The target is the bleomycin resistance protein from Roseivirga.

Target sequence: MTNAKTFSHCSPIFPVPDVQETIDWYVANLGFQVDFKWEEPATYAVMSRDEIKIHFSQRDDDFTPSAVHTALYIFTYDVDNVFEEFKAKGIVTKGPETYDYGMRDFDLTDLNGFRLTFGQSVNH

Starting nanobody, numbered sequentially like the target: QVQLQESGGGLVQAGGSLRLSCAASGISGLVLLMAWYRQTPGKQRERIAIIFIAGNTLYVDSVKGRFTISRDDAKNTMYLQMNSLIPEDTAVYYCNLVEEEDDPYSEFWGRGTQVTVSS

A model of the two together, with the target as the first chain:
């Protein structure tokens, strides 16, 4: 019996209050590109940067963000360079920290209140 | 290739109900959204209800509370439950589907079904 891989990748889907505003913010601040959008102003979008693909769909209710949990953890090859990019955009306040479990990471909160964490393994 | 077939239209008296169905065949990629549009003669097609892959929905104000969009993934069928119908709901109703398949995004439309609401 072989243990072949059966999962290939994932694409997070975030329902958000304003998809067009979310597109604009992710392009301007996180360097994402728009791969697809539906309607004008958009009510659905697919966005990507490098290997990371995120979907946004329009929701019609009041939004209460969770500040307690990371909504998405993005691994990066150079967390310090990514931090400097986002610092220049004014969207981060605390720099990356290195933790005993072997990761160096930082977080930010997007326009909708979703917490995103960017991290790099520092294992030797 | 995706094909969409609407059914359930017809003549109904004001205050009545109809349920529209949209059967989809030929899906080979990821369905990002499905929607219902309607059109009256001389006017632009209006999106009245949409359901996204994540399950959240939107409605135009004129149908909110009266119409409900839903889907049955096992049957690849979308529904529009239309309650408390008024003559202003008279239109041709179209099913719409957007599919993602390895970078191309494609939209598909049904041929439409007539709904007529008499007073």
């Amino acid at each position: 019996m072989t243990n072949a891989k059966t999962f290939s990748h994932c694409s997070p889907i975030f329902p958000v209050p304003d998809v067009q505003e979310t597109i604009d913010w992710y392009v301007a601040n996180l360097g994402f590109q728009v791969d697809f959008k539906w309607e004008e102003p958009a009510t659905y979008a697919v966005m990507s940067r490098d290997e990371i693909k995120i979907h946004f769909s329009q929701r019609d209710d009041d939004f209460t963000p969770s500040a307690v949990h990371t909504a998405l953890y993005i691994f990066t090859y150079d967390v310090d360079n990514v931090f400097e990019e986002f610092k220049a955009k004014g969207i981060v306040t605390k720099g990356p920290e290195t933790y005993d479990y072997g990761m160096r990471d930082f977080d930010l909160t997007d326009l909708n209140g979703f917490r995103l964490t960017f991290g790099q393994s520092v294992n030797h | 290739q995706v094909q969409l077939q609407e059914s359930g239209g017809g003549l109904v008296q004001a205050g009545g109900s109809l349920r529209l169905s949209c059967a989809a065949s030929g899906i080979s990629g990821l369905v990002l959204l499905m929607a219902w549009y309607r059109q009256t003669p001389g006017k632009q097609r209006e999106r009245i209800a949409i359901i996204f892959i994540a399950g959240n929905t939107l409605y135009v104000d004129s149908v909110k509370g009266r119409f409900t969009i839903s889907r049955d993934d096992a049957k690849n069928t979308m529904y529009l439950q239309m309650n408390s119908l008024i003559p202003e709901d008279t239109a041709v109703y179209y099913c719409n589907l957007v599919e993602e398949e390895d970078d191309p995004y494609s939209e598909f439309w049904g041929r439409g079904t007539q709904v007529t609401v008499s007073s």

Every structure here is predicted, and every verdict on binding comes from computed interfaces rather than measurement.

The first step, F52Y in CDR2, ranks worse than the starting design. The binder's Phe52 lies against the target's Thr43, Tyr44, Ser57 and Gln58. Tyrosine keeps those neighbours and adds hydrogen bonds to the side chain and backbone of Thr43, so the contacts alone do not explain the loss. Phe52 stays.

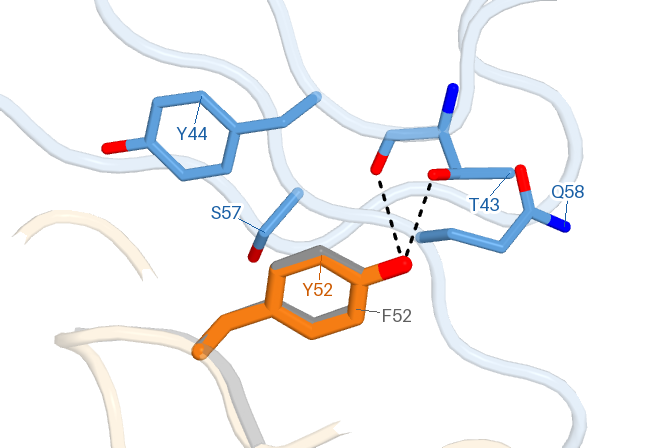
F52Y beside Thr43, Tyr44, Ser57 and Gln58, with the old side chain gray, the new one orange and the target's residues blue. Here and below, any dashes link polar atoms that lie close in one sampled model; only those that persist from model to model count as bonds in the text.

With L32S+I53W+L58Y, the modelled interface deteriorates sharply. In the baseline, the best design so far, Leu32 in CDR1 rests on the target's Phe36 and Tyr44. In CDR2, Ile53 meets the target's Ile13 and Tyr44, and Leu58 meets its Thr43, Gln58, Arg59 and Asp60. The variant has no reliable placement. Either lost hydrophobic contact at 32 or crowding by two larger rings could be responsible.

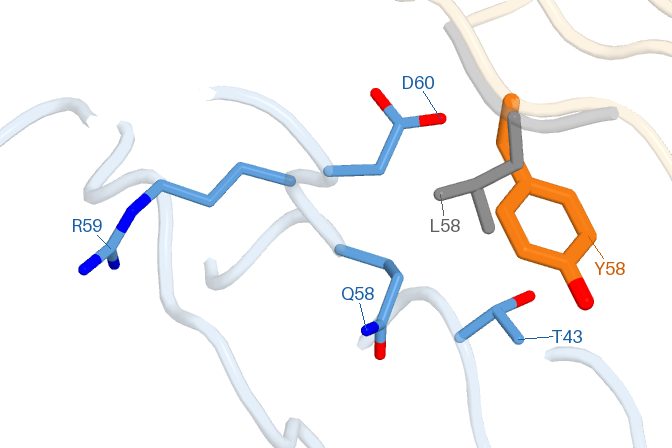
L58Y with the target's Thr43, Gln58, Arg59 and Asp60.

A54L leaves predicted affinity about level. Alanine at this CDR2 position only grazes the target's Ile13, Pro15 and Ser57, while leucine is long enough to pack against the first two. Elsewhere, binder Leu33 loses Tyr44, Phe52 loses Ser57, and framework Tyr37 gives up its hydrogen bond to Glu39. Gains and losses may cancel, and the change is not kept.

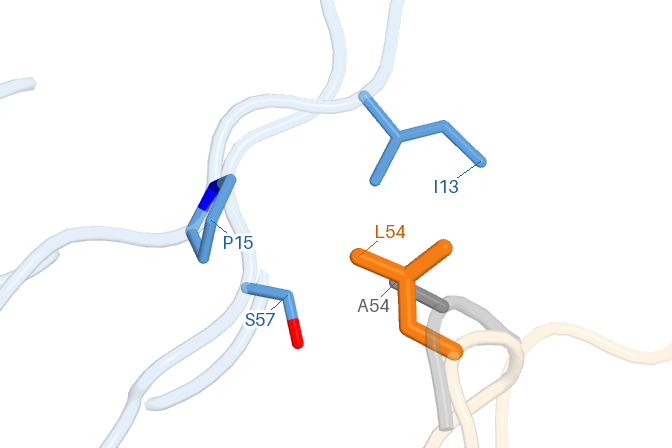
A54L with the target's Ile13, Pro15 and Ser57.

Computed binding goes up with L33F. This CDR1 residue sits against the target's Trp38 and Tyr44 both before and after, but a flat aromatic ring probably covers them better than a branched leucine. The binder's Tyr37 also gains a hydrogen bond to Trp38. The baseline now carries Phe33.

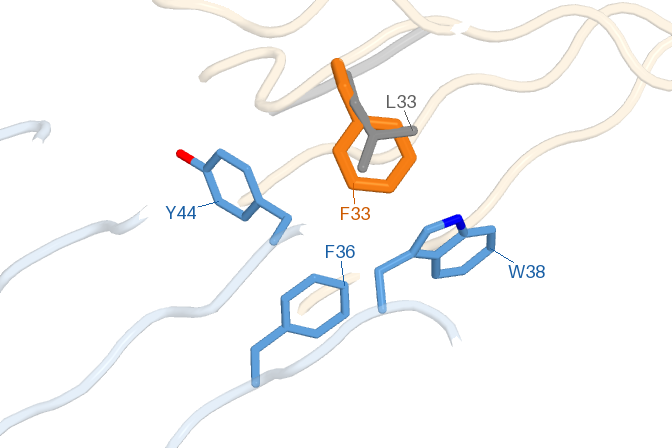
L33F with the target's Phe36, Trp38 and Tyr44.

Next comes F52Y+A54L+N56S, all in CDR2, and the modelled interface improves. Tyr52 hydrogen-bonds to the target's Thr43 but lets go of Ser57, and Leu54 packs against Ile13 and Pro15. Asn56 had bonded to the target's Ser57 and the backbone of Gln58. The shorter serine keeps the backbone bond and settles against Arg59 and Asp60.

Next door, binder Thr57 gains two hydrogen bonds to the target's Asp60, one through its own backbone, while Leu58 loses touch with that residue. Since neither F52Y nor A54L helped alone, Ser56 is a plausible source of the gain, though the changes may depend on one another. All three are carried forward.

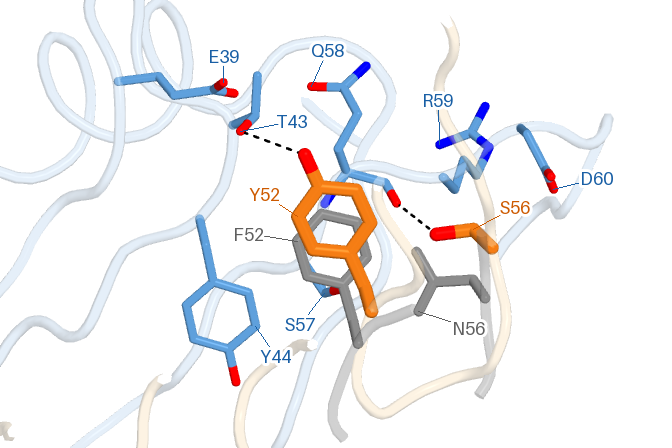
F52Y and N56S with the target's Glu39, Thr43, Tyr44 and Ser57 through Asp60.

L32D ranks far worse, and the prediction no longer settles on a trustworthy complex. The binder's Leu32 had been packed against the target's Phe36 and Tyr44. Aspartate is short, charged and costly to strip of water, which likely makes it a poor partner for those rings. This single change shows how sensitive position 32 is.

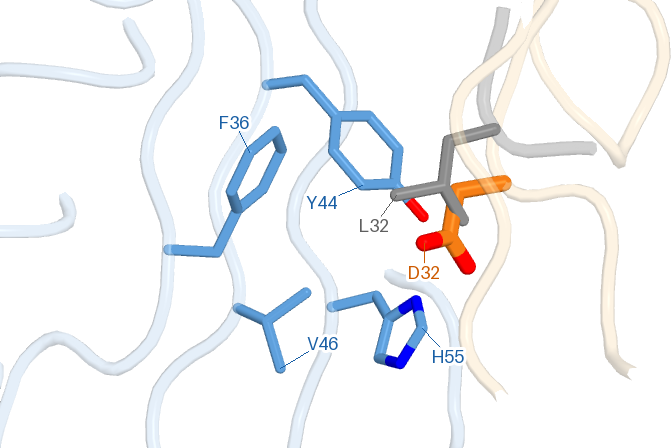
L32D with the target's Phe36, Tyr44, Val46 and His55.

Predicted affinity falls steeply with Y52F+N96E+E100F+Y105F. Phe52 loses the hydrogen bond to the target's Thr43 and the contact with Tyr44. In CDR3, Glu96 presses on the target's Trp38, which asparagine only brushed. Phe100 leans on His55, giving up the glutamate's hydrogen bond there and its salt bridge to Lys53. Phe105 keeps Phe36 but trades Asp35 and Val46 for Trp38.

The binder's Phe33 and Val98 also lose the target's Phe36, and Ser56 loses Asp60. Disturbed packing around the aromatic patch may matter, but no single change can be blamed.

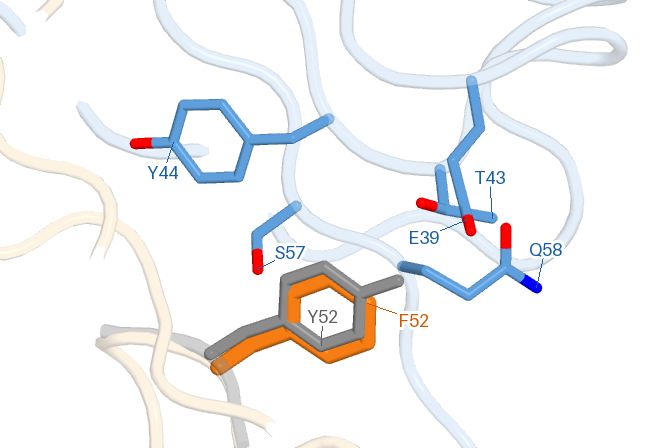
Y52F with the target's Glu39, Thr43, Tyr44, Ser57 and Gln58.

F33I+Y52I+T57A also ranks far below the baseline, with no dependable pose to inspect. It removes the Phe33 ring from the target's Phe36, Trp38 and Tyr44, and the Tyr52 ring from Thr43, Tyr44 and Gln58. It also deletes the hydroxyl that binder Thr57 offers to Asp60. Smaller side chains at all three sites probably leave too little to hold the binder in place.

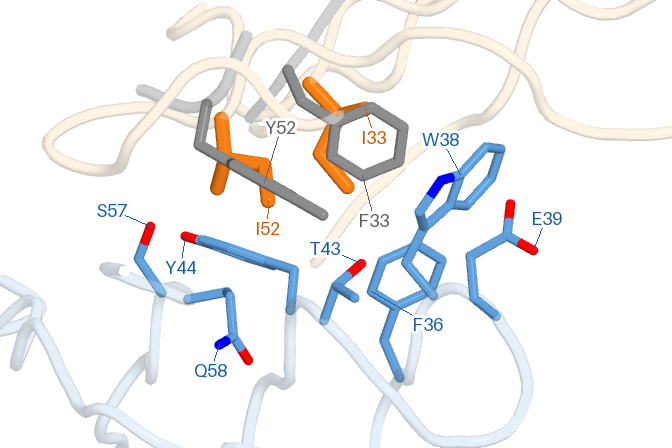
Y52I and F33I with the target's Phe36, Trp38, Glu39, Thr43, Tyr44, Ser57 and Gln58.

With L30I+Y52F+E100D+P104D, predicted affinity rises. In CDR1, Leu30 only skimmed the target's His55, and isoleucine makes no lasting contact. Phe52 gives up the hydrogen bond to Thr43 but still packs against Thr43, Tyr44 and Gln58. The shorter Asp100 loses the salt bridge to the target's Lys53 and the hydrogen bond to His55, while nearby binder Asp103 comes to rest on Lys53. Position 104 has no steady target partner as either proline or aspartate.

These contacts do not readily explain the gain. The return to Phe52 agrees with the first step, but it is not isolated here. All four changes enter the baseline.

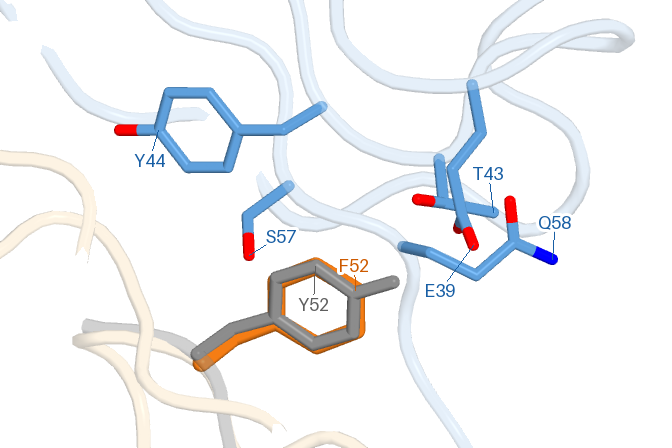
Y52F shown against the target's Glu39, Thr43, Tyr44, Ser57 and Gln58.

I53P+S56G+L58G sends computed binding far down. Pro53 leaves the target's Ile13 and scarcely reaches Tyr44. Gly56 loses the bond to the Gln58 backbone and only brushes Gln58 and Asp60, and Gly58 no longer holds Thr43 or Gln58. Binder Phe52 picks up Ser57, but Phe33 loses Phe36. Besides removing contact surface, a proline and two glycines may alter the shape of CDR2.

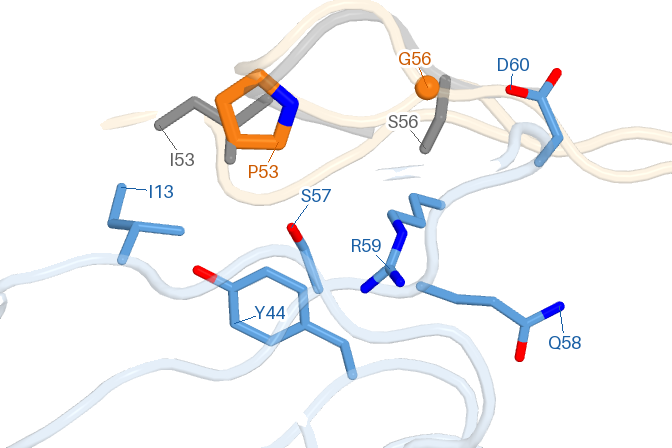
S56G and I53P with the target's Ile13, Tyr44 and Ser57 through Asp60.

The modelled interface deteriorates badly with L32F+F33P+D103E, and the binder's position becomes uncertain. Leu32 and Phe33 had together covered the target's Phe36, Trp38 and Tyr44, while Asp103 touched Lys53. Proline removes a ring and constrains the CDR1 backbone, and the bulkier Phe32 may not fit. Both seem likelier causes than the slightly longer acid at 103, though the effects cannot be separated.

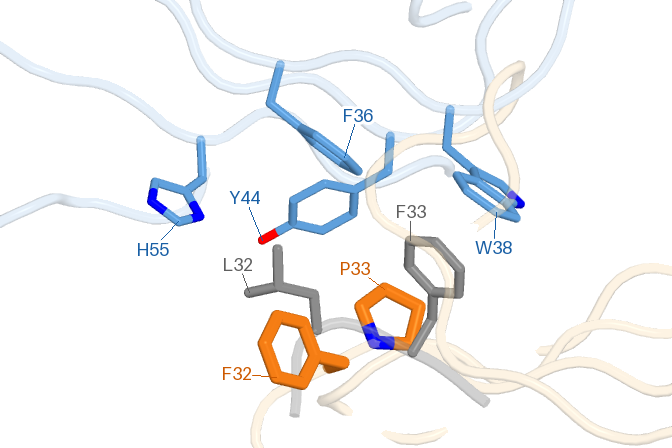
L32F and F33P laid onto the earlier design's pose, with the target's Phe36, Trp38, Tyr44 and His55.

S56N, which restores the starting residue, ranks worse. Asparagine regains its hydrogen bond to the target's Ser57 and keeps the one to the Gln58 backbone, but leaves Arg59 and Asp60. Binder Thr57 loses both bonds to Asp60, and Ile53 comes off Tyr44. A renewed contact between binder Leu58 and Asp60, and a salt bridge from Asp103 to Lys53, do not make up for it. This reversal isolates the value of Ser56, whose small size probably lets its neighbour reach Asp60.

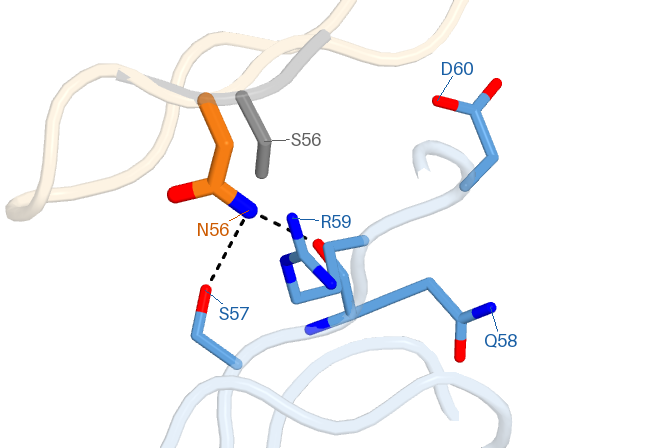
S56N with the target's Ser57, Gln58, Arg59 and Asp60.

Predicted affinity falls with F33W. Tryptophan meets the same target residues as phenylalanine, namely Phe36, Trp38 and Tyr44, but the binder's Ile53 loses Tyr44. The double ring may be large enough to disturb its neighbours' packing. Phenylalanine has now outranked both leucine and tryptophan in single changes, suggesting a site with a preferred size.

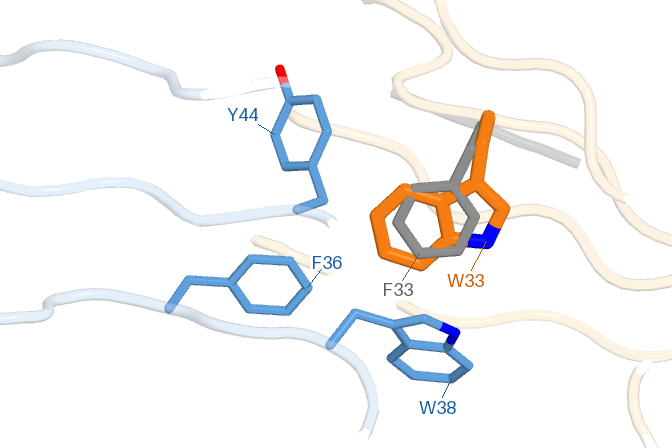
F33W with the target's Phe36, Trp38 and Tyr44.

For I53P+L54N+T57N, computed binding goes down by a wide margin. Pro53 keeps neither of the isoleucine's target partners, Ile13 and Tyr44. Asn54 exchanges packing on Ile13, Pro15 and Ser57 for a hydrogen bond to Ser57. Asn57 hardly reaches the target's Asp60, and binder Ser56 loses both Asp60 and its bond to the Gln58 backbone. One new polar contact apparently cannot replace so much of CDR2's grip.

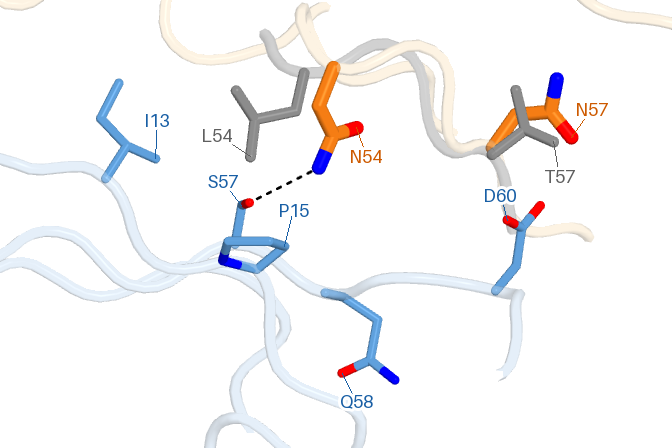
L54N and T57N with the target's Ile13, Pro15, Ser57, Gln58 and Asp60.

N96P ranks about the same as the baseline. The asparagine, at the base of CDR3, lies against the target's Trp38, and proline has no steady contact. The framework may compensate: binder Tyr37 now packs on Trp38 and hydrogen-bonds to Glu39, and Arg47 also packs against Glu39. The Asn96 contact looks dispensable, but with no gain the baseline stands.

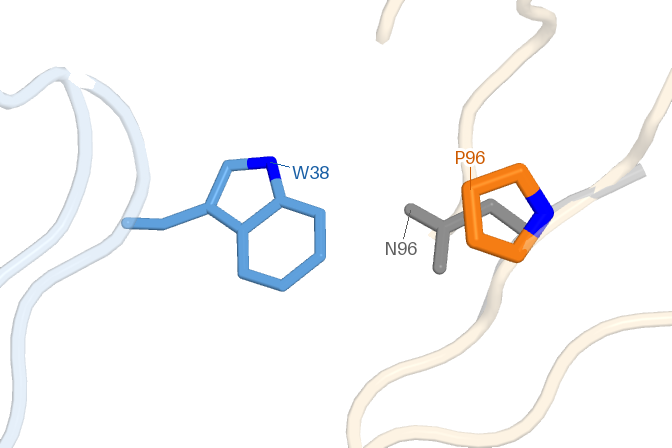
N96P with the target's Trp38.

With L32R+F33Y+S56T+E107D, predicted affinity falls a long way, and the binder shifts to a different pose. Arg32 leaves the target's Phe36 and Tyr44 for Gln20 and a salt bridge with Asp24. Tyr33 moves from the aromatic patch to Val27 and Ala28. Thr56 and Asp107 find no stable partners, where serine had held Gln58 through Asp60 and glutamate had rested on Trp38.

Binder Tyr37, Arg47 and Phe52 also lose their links to Trp38, Glu39 and Thr43, respectively. A charge at 32 may again be the trouble, as with aspartate, but the other three changes could contribute.

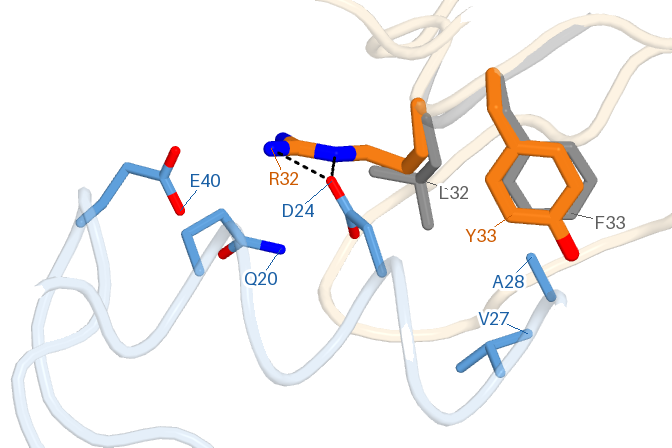
L32R and F33Y, with the old binder laid onto the new pose beside the target's Gln20, Asp24, Val27, Ala28 and Glu40.

The best design overall comes from the ninth step and carries L30I+L33F+A54L+N56S+E100D+P104D, with position 52 back at phenylalanine. It ranks far better than the start, and its interface is predicted with confidence.

Final sequence: QVQLQESGGGLVQAGGSLRLSCAASGISGIVLFMAWYRQTPGKQRERIAIIFILGSTLYVDSVKGRFTISRDDAKNTMYLQMNSLIPEDTAVYYCNLVEDEDDDYSEFWGRGTQVTVSS

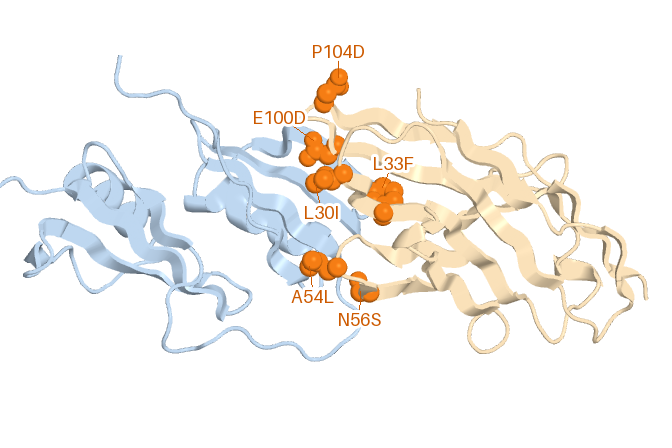
The whole final complex, with the target pale blue, the binder pale orange and side chains that differ from the start as orange spheres.

The predictions favor a binder that covers the target's Phe36, Trp38 and Tyr44 with well-fitted hydrophobic side chains. That means leucine at 32 and phenylalanine at 33, supported by Val98 and Tyr105 in CDR3. From the framework, Tyr37 hydrogen-bonds to the target's Trp38 and Arg47 pairs with Glu39.

In CDR2, they favor an aromatic ring at 52 over the target's Thr43, Tyr44 and Gln58, with phenylalanine ahead of tyrosine in the one direct comparison. Aliphatic residues at 53 and 54 cover Ile13 and Pro15, although Leu54 brought no gain alone, and Leu58 rests on Thr43 and Gln58. A small serine at 56 bonds to the Gln58 backbone and appears to let binder Thr57 engage Asp60. The Asn96 contact and the Glu100 salt bridge seem optional.

The predictions argue against charge at 32, tryptophan at 33, asparagine at 56, and combinations that strip CDR2 of its packing or put proline at 33 or 53. An extra hydrogen bond is not enough to raise predicted affinity here, and a change is best judged by what its neighbours gain or lose as well.